The starting design is a 69-residue minibinder that lies against the β-strands of spore protein SP21 from Myxococcota, meeting them with an extended N-terminal loop and its third helix. Every structure and binding outcome described here is computed, not measured.

Target sequence: MSTQTSPQSTPASKTVVHPLVDVLESDSEFLLVADLPGVNKDALGITVNGGQLELEAETETLDYRRSFALGDDVDLDAVEAKLEFGVLEVHLPKRAEAQVRKVPIKG

Starting design: MDDIDFSNYKFLEFYPAEEADIDFVEEYVRENPEEARRLRKLIEAAREGRANPPIRLMALKIRARLAAQ

Here is the predicted structure of the unmutated complex.
């Protein structure tokens, strides 16, 4: 960010849009799916900070912004994202739970 | 991304389809009958009010698939 300049870097020159994001759940993960037409990987930013996932993406004319509160069951170190043809998938794996496993019987 | 109906997921939050999305998915299914048998049943159920499948997401994934061709 600039240290002092007037807001040349402000979003006033671009329309800020909250992208529609669907939230899905499987046995092993949560999945966020967003439609970000015109966004290249170089212009996409996804960060996780303090249990918040922040999505920022831009095109020549638009600035997409969205944030999500992540539950305690998400393994924050395993979050991955994939962008293909303007479709963003953010994979939010669930933390490993204590699982039932077969206990070997020795004797 | 080959699972265009997200069959392994339940939907926690999703946005409803517009009529154009429904029309688009129906046309895709009509043109791809071998691939789309399951999708036809989902669309039929949605039109009859028996289910609320993620038609908007299906349309989005189909568009991405077609763009990859």
């Amino acid at each position: 960010m600039s240290t002092q300049t007037s807001p040349q870097s402000t979003p006033a020159s671009k329309t800020v849009v909250h992208p529609l994001v669907d939230v899905l759940e499987s046995d092993s993960e949560f999945l966020l799916v967003a439609d970000l037409p015109g966004v290249n990987k170089d212009a996409l930013g996804i960060t996780v900070n303090g249990g918040q996932l922040e999505l920022e993406a831009e095109t020549e004319t638009l600035d997409y912004r969205r944030s999500f509160a992540l539950g305690d069951d998400v393994d924050l170190d395993a979050v991955e994202a994939k962008l293909e043809f303007g479709v963003l998938e953010v994979h939010l794996p669930k933390r490993a739970e204590a699982q039932v496993r077969k206990v070997p019987i020795k004797g | 991304m080959d699972d265009i109906d997200f069959s392994n997921y339940k939907f926690l939050e999703f946005y409803p389809a517009e009529e154009a999305d429904i029309d688009f998915v129906e046309e895709y299914v009509r043109e791809n009958p071998e691939e789309a048998r399951r999708l036809r049943k989902l669309i039929e159920a949605a039109r009859e009010g028996r289910a609320n499948p993620p038609i908007r997401l299906m349309a989005l994934k189909i568009r991405a698939r077609l763009a990859a061709q």

In the binder's loop, Lys10 forms a backbone hydrogen bond with target Glu25, and Leu12 and Glu13 do the same with target Val23. Binder Phe6, Tyr9 and Phe11 gather around target Leu24. From the helix, Leu57 and Leu60 cover more of the strand surface, while Arg56 and Lys61 form salt bridges with target Asp22 and Glu89, respectively. Each round alters the parent sequence, meaning the best binder design so far, and is judged against it.

Round 1 makes the substitution p.Phe14Lys, at a loop residue resting against target Asp22. The modelled interface is about as good as before, and the parent sequence stays. Lysine only grazes Asp22, so the opposite charges seem to gain little from each other. Elsewhere, binder Glu13 gains a salt bridge to target Arg66, while binder Phe6 leaves target Leu31 and Val33.

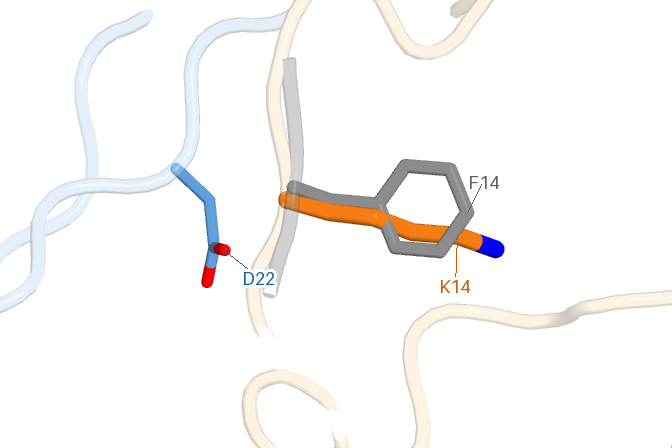
Substitution p.Phe14Lys near target Asp22, with the old side chain gray, the new one orange and target residues blue. Each close-up shows one of several predicted models, with close polar atoms joined by dashes; the discussion ignores those that don't recur across predictions.

Round 2 introduces p.Tyr15Pro. This loop tyrosine touches target Leu20 and Val21, and its backbone hydrogen-bonds to target Asp22. The change is predicted to improve binding and is carried forward. Proline lacks that bond but lies against all three residues, and its compact, rigid ring may settle the loop. Binder Glu13 and Phe6 change contacts as in round 1, and binder Phe14 eases away from target Asp22.

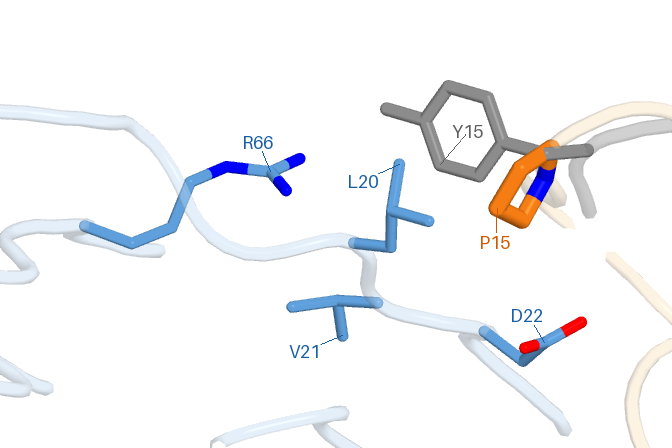
Substitution p.Tyr15Pro with target Leu20, Val21, Asp22 and Arg66.

In round 3, p.Phe11Lys replaces a loop aromatic that sits on target Leu24. The substitution is computed to be strongly unfavorable and is dropped. The binder can no longer be placed reliably, plausibly because a charged, flexible chain is a poor cover for leucine.

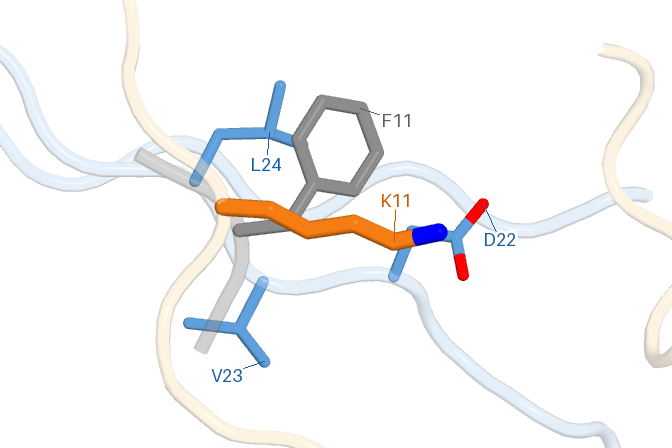
Substitution p.Phe11Lys beside target Asp22, Val23 and Leu24.

Round 4 tests p.Phe14Gly, removing a ring that now only brushes target Val21 and Asp22. Predicted binding is essentially unchanged, and the parent sequence is retained. Glycine is equally peripheral, and although binder Phe11 loses its contact with target Leu24 and binder Glu13 its salt bridge, the ring at position 14 appears dispensable in this setting.

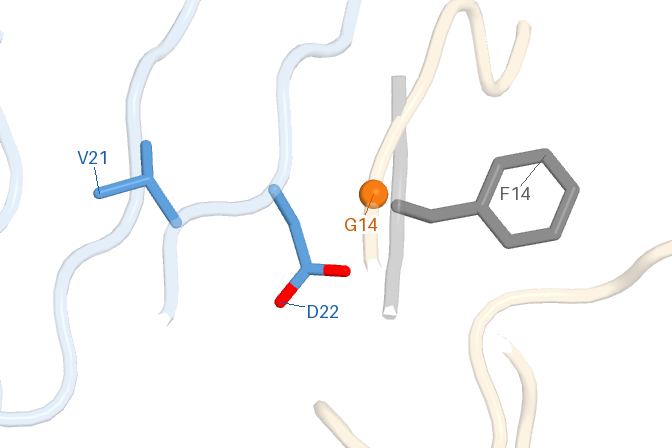
Substitution p.Phe14Gly near target Val21 and Asp22.

Round 5 applies p.Phe11Arg to the ring over target Leu24. The modelled interface deteriorates sharply, so phenylalanine stays. No dependable arrangement emerges, suggesting that arginine's flat but charged end replaces a hydrophobic ring no better than lysine does.

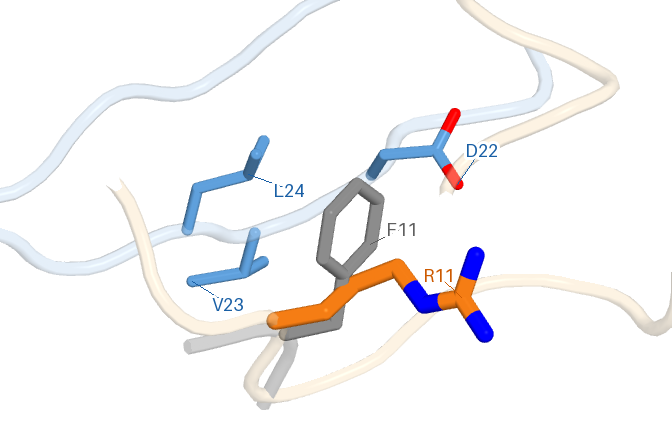
Substitution p.Phe11Arg beside target Asp22, Val23 and Leu24.

In round 6, p.Leu12Phe alters the loop residue that pairs with the backbone of target Val23 and contacts target Val23, Glu25 and Phe30. It is predicted to impair binding severely and is set aside. The binder's position becomes uncertain. Since both side chains are hydrophobic, shape is the likely cause: a bulkier ring may not fit while the backbones remain paired.

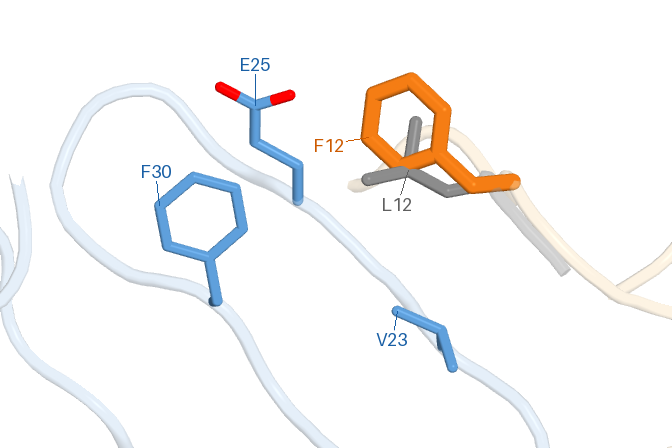
Substitution p.Leu12Phe among target Val23, Glu25 and Phe30.

Round 7 combines p.Lys10Arg + p.Pro15Asn in the loop. The lysine holds target Glu25 by a backbone bond and a salt bridge, and the proline meets target Leu20, Val21 and Asp22. The modelled interface improves, and both substitutions enter the parent sequence. Arginine keeps both links and lies more closely along Glu25. Asparagine touches Leu20 and hydrogen-bonds to the Val21 backbone and, through side chain and backbone, to Asp22. These polar groups probably suit the strand edge, though this round cannot divide the credit.

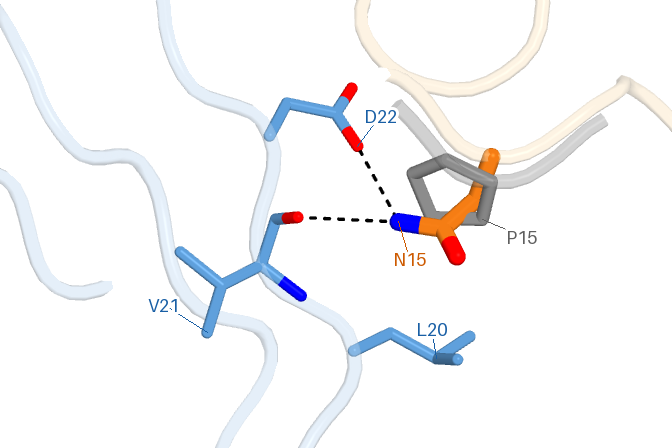
Substitution p.Pro15Asn with target Leu20, Val21 and Asp22.

Round 8 makes p.Arg10Lys alone, at the residue paired with target Glu25. The reversal is computed to be unfavorable, and arginine remains. Lysine makes the same kinds of contact, so these do not explain the difference, although binder Phe11 loses a contact with target Asp22.

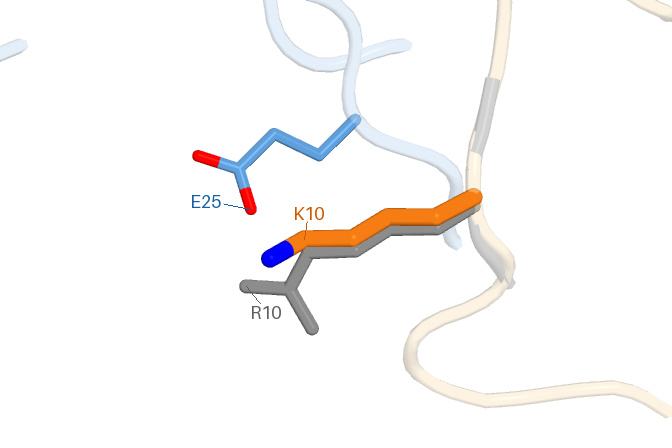
Substitution p.Arg10Lys opposite target Glu25.

Round 9 brings p.Asn15Ser + p.Ala68Glu, changing the loop residue bonded to target Val21 and Asp22 and a third-helix residue touching target Phe85. Together they are predicted to impair binding greatly, and neither is kept. The complex has no trustworthy geometry. Serine may be too short for asparagine's bonds, or glutamate may sit badly beside an aromatic ring, but the effects cannot be separated.

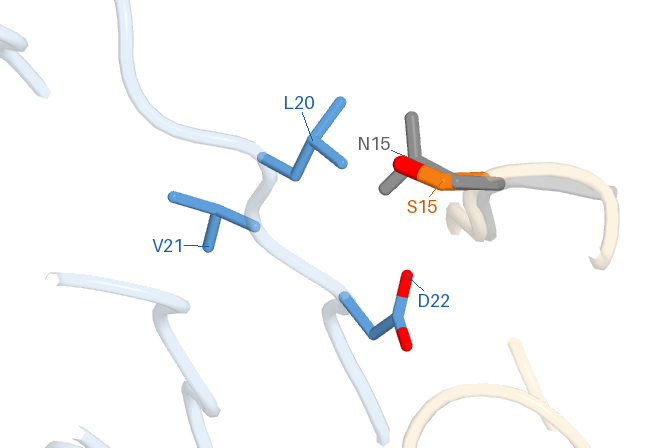
Substitution p.Asn15Ser with target Leu20, Val21 and Asp22.

In round 10, p.Asn15Pro alone replaces the residue that touches target Leu20 and bonds to target Val21 and Asp22. The modelled interface deteriorates markedly, leaving the parent sequence unchanged. Proline retains only the Leu20 contact, and binder Phe6 and Ala67 lose target Leu31 and Phe85, respectively. Proline cannot donate hydrogen bonds, which probably explains why it trails asparagine here despite having surpassed tyrosine.

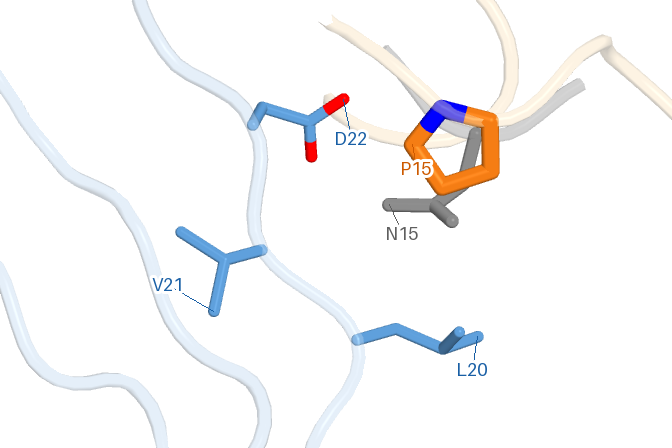
Substitution p.Asn15Pro with target Leu20, Val21 and Asp22.

Round 11 introduces p.Pro54Ala near the beginning of the third helix, where the proline has no consistent target contact. The substitution is computed to be strongly favorable and is adopted. Alanine's backbone hydrogen-bonds to target Asp22, and the binder shifts: its Asn52 backbone also bonds to Asp22, its Pro53 reaches target Leu20, and its Ile4 replaces Phe6 against target Leu31. Some other loop contacts lapse. The likely benefit is the amide hydrogen that proline lacks, which lets the helix's first turn engage a carboxylate.

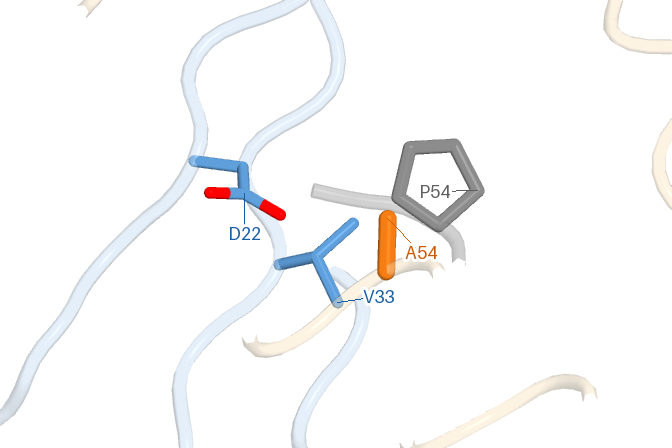
Substitution p.Pro54Ala near target Asp22 and Val33, with the old binder laid onto the new pose.

Round 12 tests p.Ala64Lys, at a helix residue now resting on target Phe85. The modelled interface deteriorates greatly, so alanine is kept. Lysine still touches Phe85 and adds a salt bridge to target Glu84, but the binder moves and loses the contacts just gained by Ile4, Asn52 and Pro53. The longer chain apparently buys a local charge pair at the expense of the helix's seating.

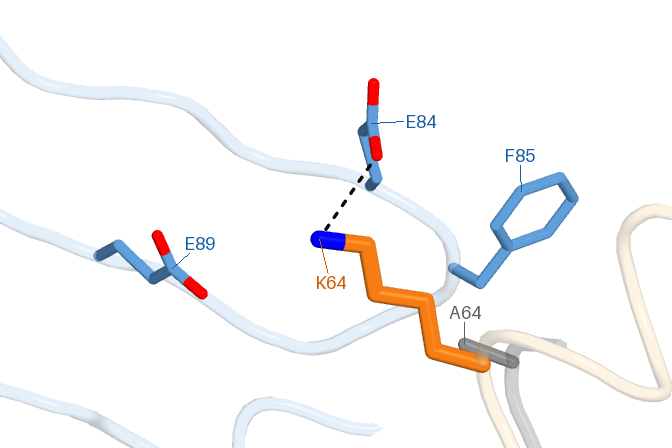
Substitution p.Ala64Lys with target Glu84, Phe85 and Glu89, the old binder superposed on the new pose.

Round 13 pairs p.Met1Leu + p.Arg10Lys. The terminal methionine has no stable target partner, whereas the arginine holds target Glu25. The pair is predicted to impair binding and is discarded. Leucine stays unengaged and lysine preserves both links to Glu25, yet the binder shifts and gives up the same Ile4, Asn52 and Pro53 contacts. Round 8 makes position 10 the likelier cause, without excluding position 1.

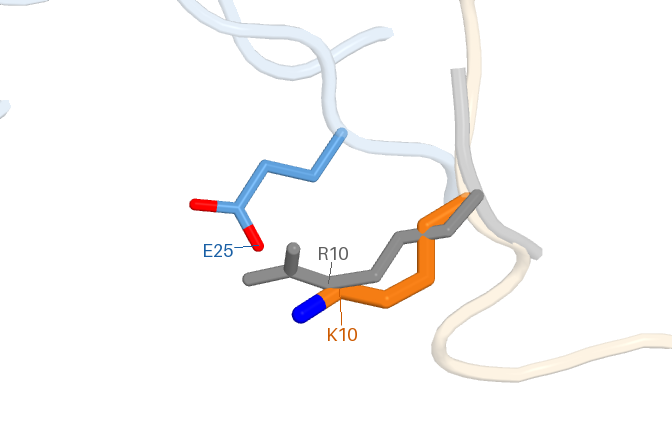
Substitution p.Arg10Lys facing target Glu25.

In round 14, p.Leu57Met changes a helix residue lying against target Val87 and Glu89. The modelled interface improves, and methionine joins the parent sequence. It keeps both contacts and extends to target Val33, suggesting that an unbranched, flexible chain fills this largely hydrophobic patch more fully.

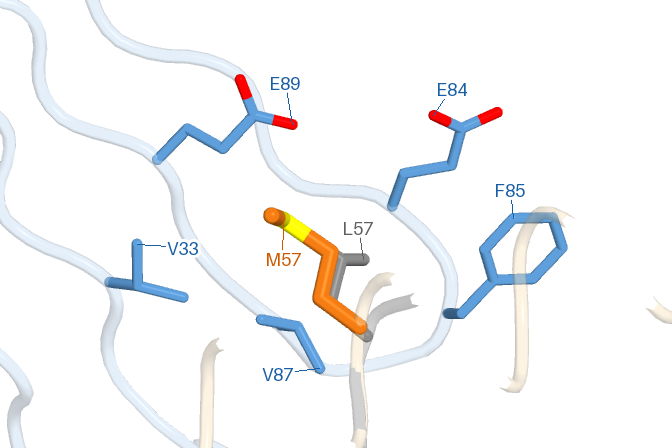
Substitution p.Leu57Met among target Val33, Glu84, Phe85, Val87 and Glu89.

Round 15 makes p.Arg50Lys, at a loop residue in only marginal contact with target Asp22. The exchange is computed to be unfavorable and is not retained. Lysine keeps the charge and is just as marginal, so the contacts offer no explanation.

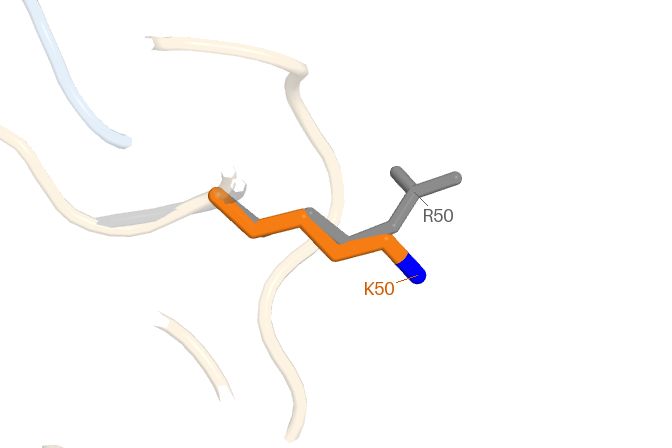
Substitution p.Arg50Lys, with no target residue near enough to draw.

Round 16 applies p.Asn15Pro + p.Met57Leu, replacing the loop's hydrogen-bond partner for target Val21 and Asp22 and the helix residue spanning target Val33, Val87 and Glu89. The combination is predicted to impair binding severely, and the parent sequence stands. No reliable placement results. Each reversal goes against an earlier single-substitution comparison, so both may contribute.

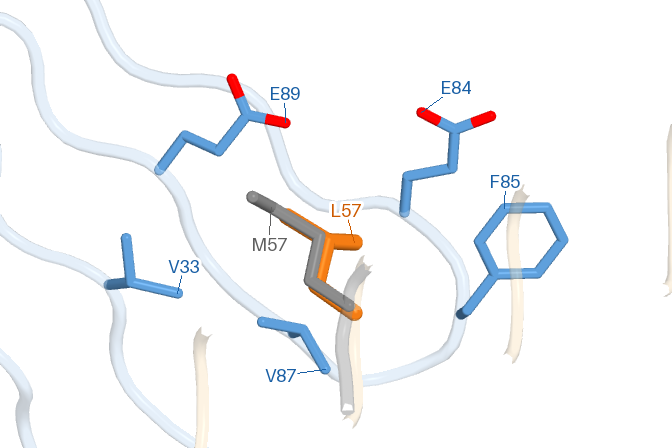
Substitution p.Met57Leu among target Val33, Glu84, Phe85, Val87 and Glu89.

Round 17 introduces p.Ile4Tyr + p.Pro53Arg. The loop isoleucine now only skims target Leu31 and Glu89, while the helix proline nestles among target Leu20, Val21, Asp22, Val33, Ala34 and Asp35. The pair is computed to be highly unfavorable and is dropped. The binder's placement is again uncertain. Crowding by arginine in the proline's snug site is a plausible cause, but neither substitution is tested alone.

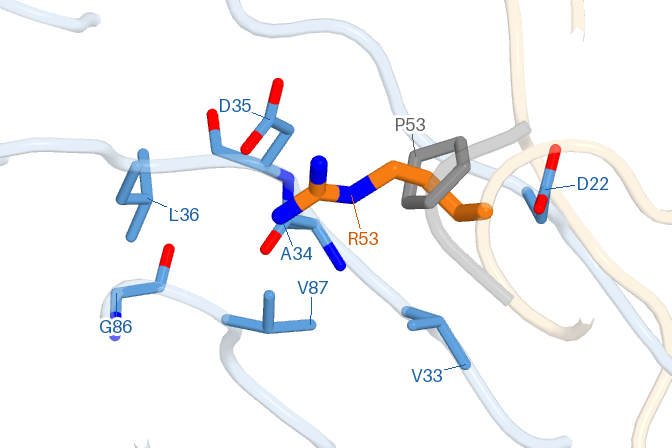
Substitution p.Pro53Arg near target Asp22, Val33, Ala34, Asp35 and Val87, with the variant laid onto the earlier pose.

Round 18 tests p.Phe14Gly in a parent sequence where this ring has no persistent target contact. The modelled interface deteriorates, and phenylalanine stays. Glycine scarcely reaches target Asp22. Binder Leu12 and Glu13 regain contacts with target Phe30 and Val23, but binder Asn15 loses its bond to target Asp22, and binder Asn52 leaves target Leu20. Added flexibility, tolerated in round 4, may matter more now that the neighboring asparagine needs positioning.

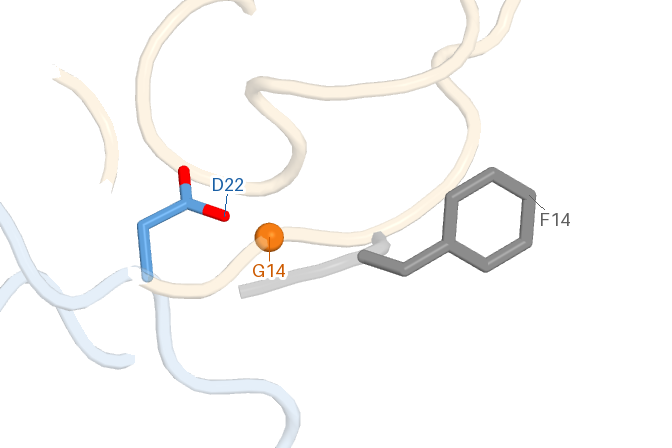
Substitution p.Phe14Gly near target Asp22.

The best design overall is that of round 14, which carries p.Lys10Arg + p.Tyr15Asn + p.Pro54Ala + p.Leu57Met relative to the start. Its interface is modelled with confidence, and its predicted binding is far better than that of the starting design.

Final design: MDDIDFSNYRFLEFNPAEEADIDFVEEYVRENPEEARRLRKLIEAAREGRANPAIRMMALKIRARLAAQ

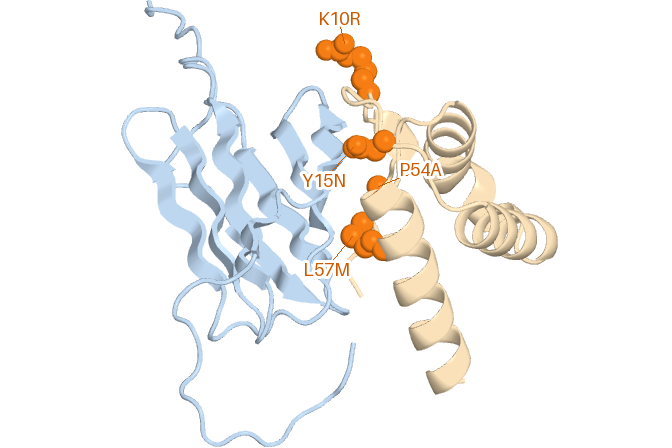
The final complex, with the target pale blue, the binder pale orange and side chains that differ from the start as orange spheres.

Against this target, the predictions favor a loop whose backbone pairs with target Val23 and Glu25, with binder aromatics at positions 6, 9 and 11 around target Leu24. Within that loop they prefer arginine to lysine at 10, leucine to phenylalanine at 12, and asparagine at 15 for hydrogen bonds to target Val21 and Asp22. In the binder's helix, they favor a free backbone amide at 54, directed at target Asp22, beside a closely fitted Pro53. Methionine at 57 spans target Val33 and Val87, a small residue suits 64 against target Phe85, and binder Arg56 and Lys61 pair with target Asp35 and Glu89.

The predictions disfavor positive charge at binder position 11, proline at 54, proline in place of Asn15, lysine at 50 or 64, and glycine at 14 in the final setting. A new salt bridge is not expected to help if it draws the start of the helix away from target Asp22.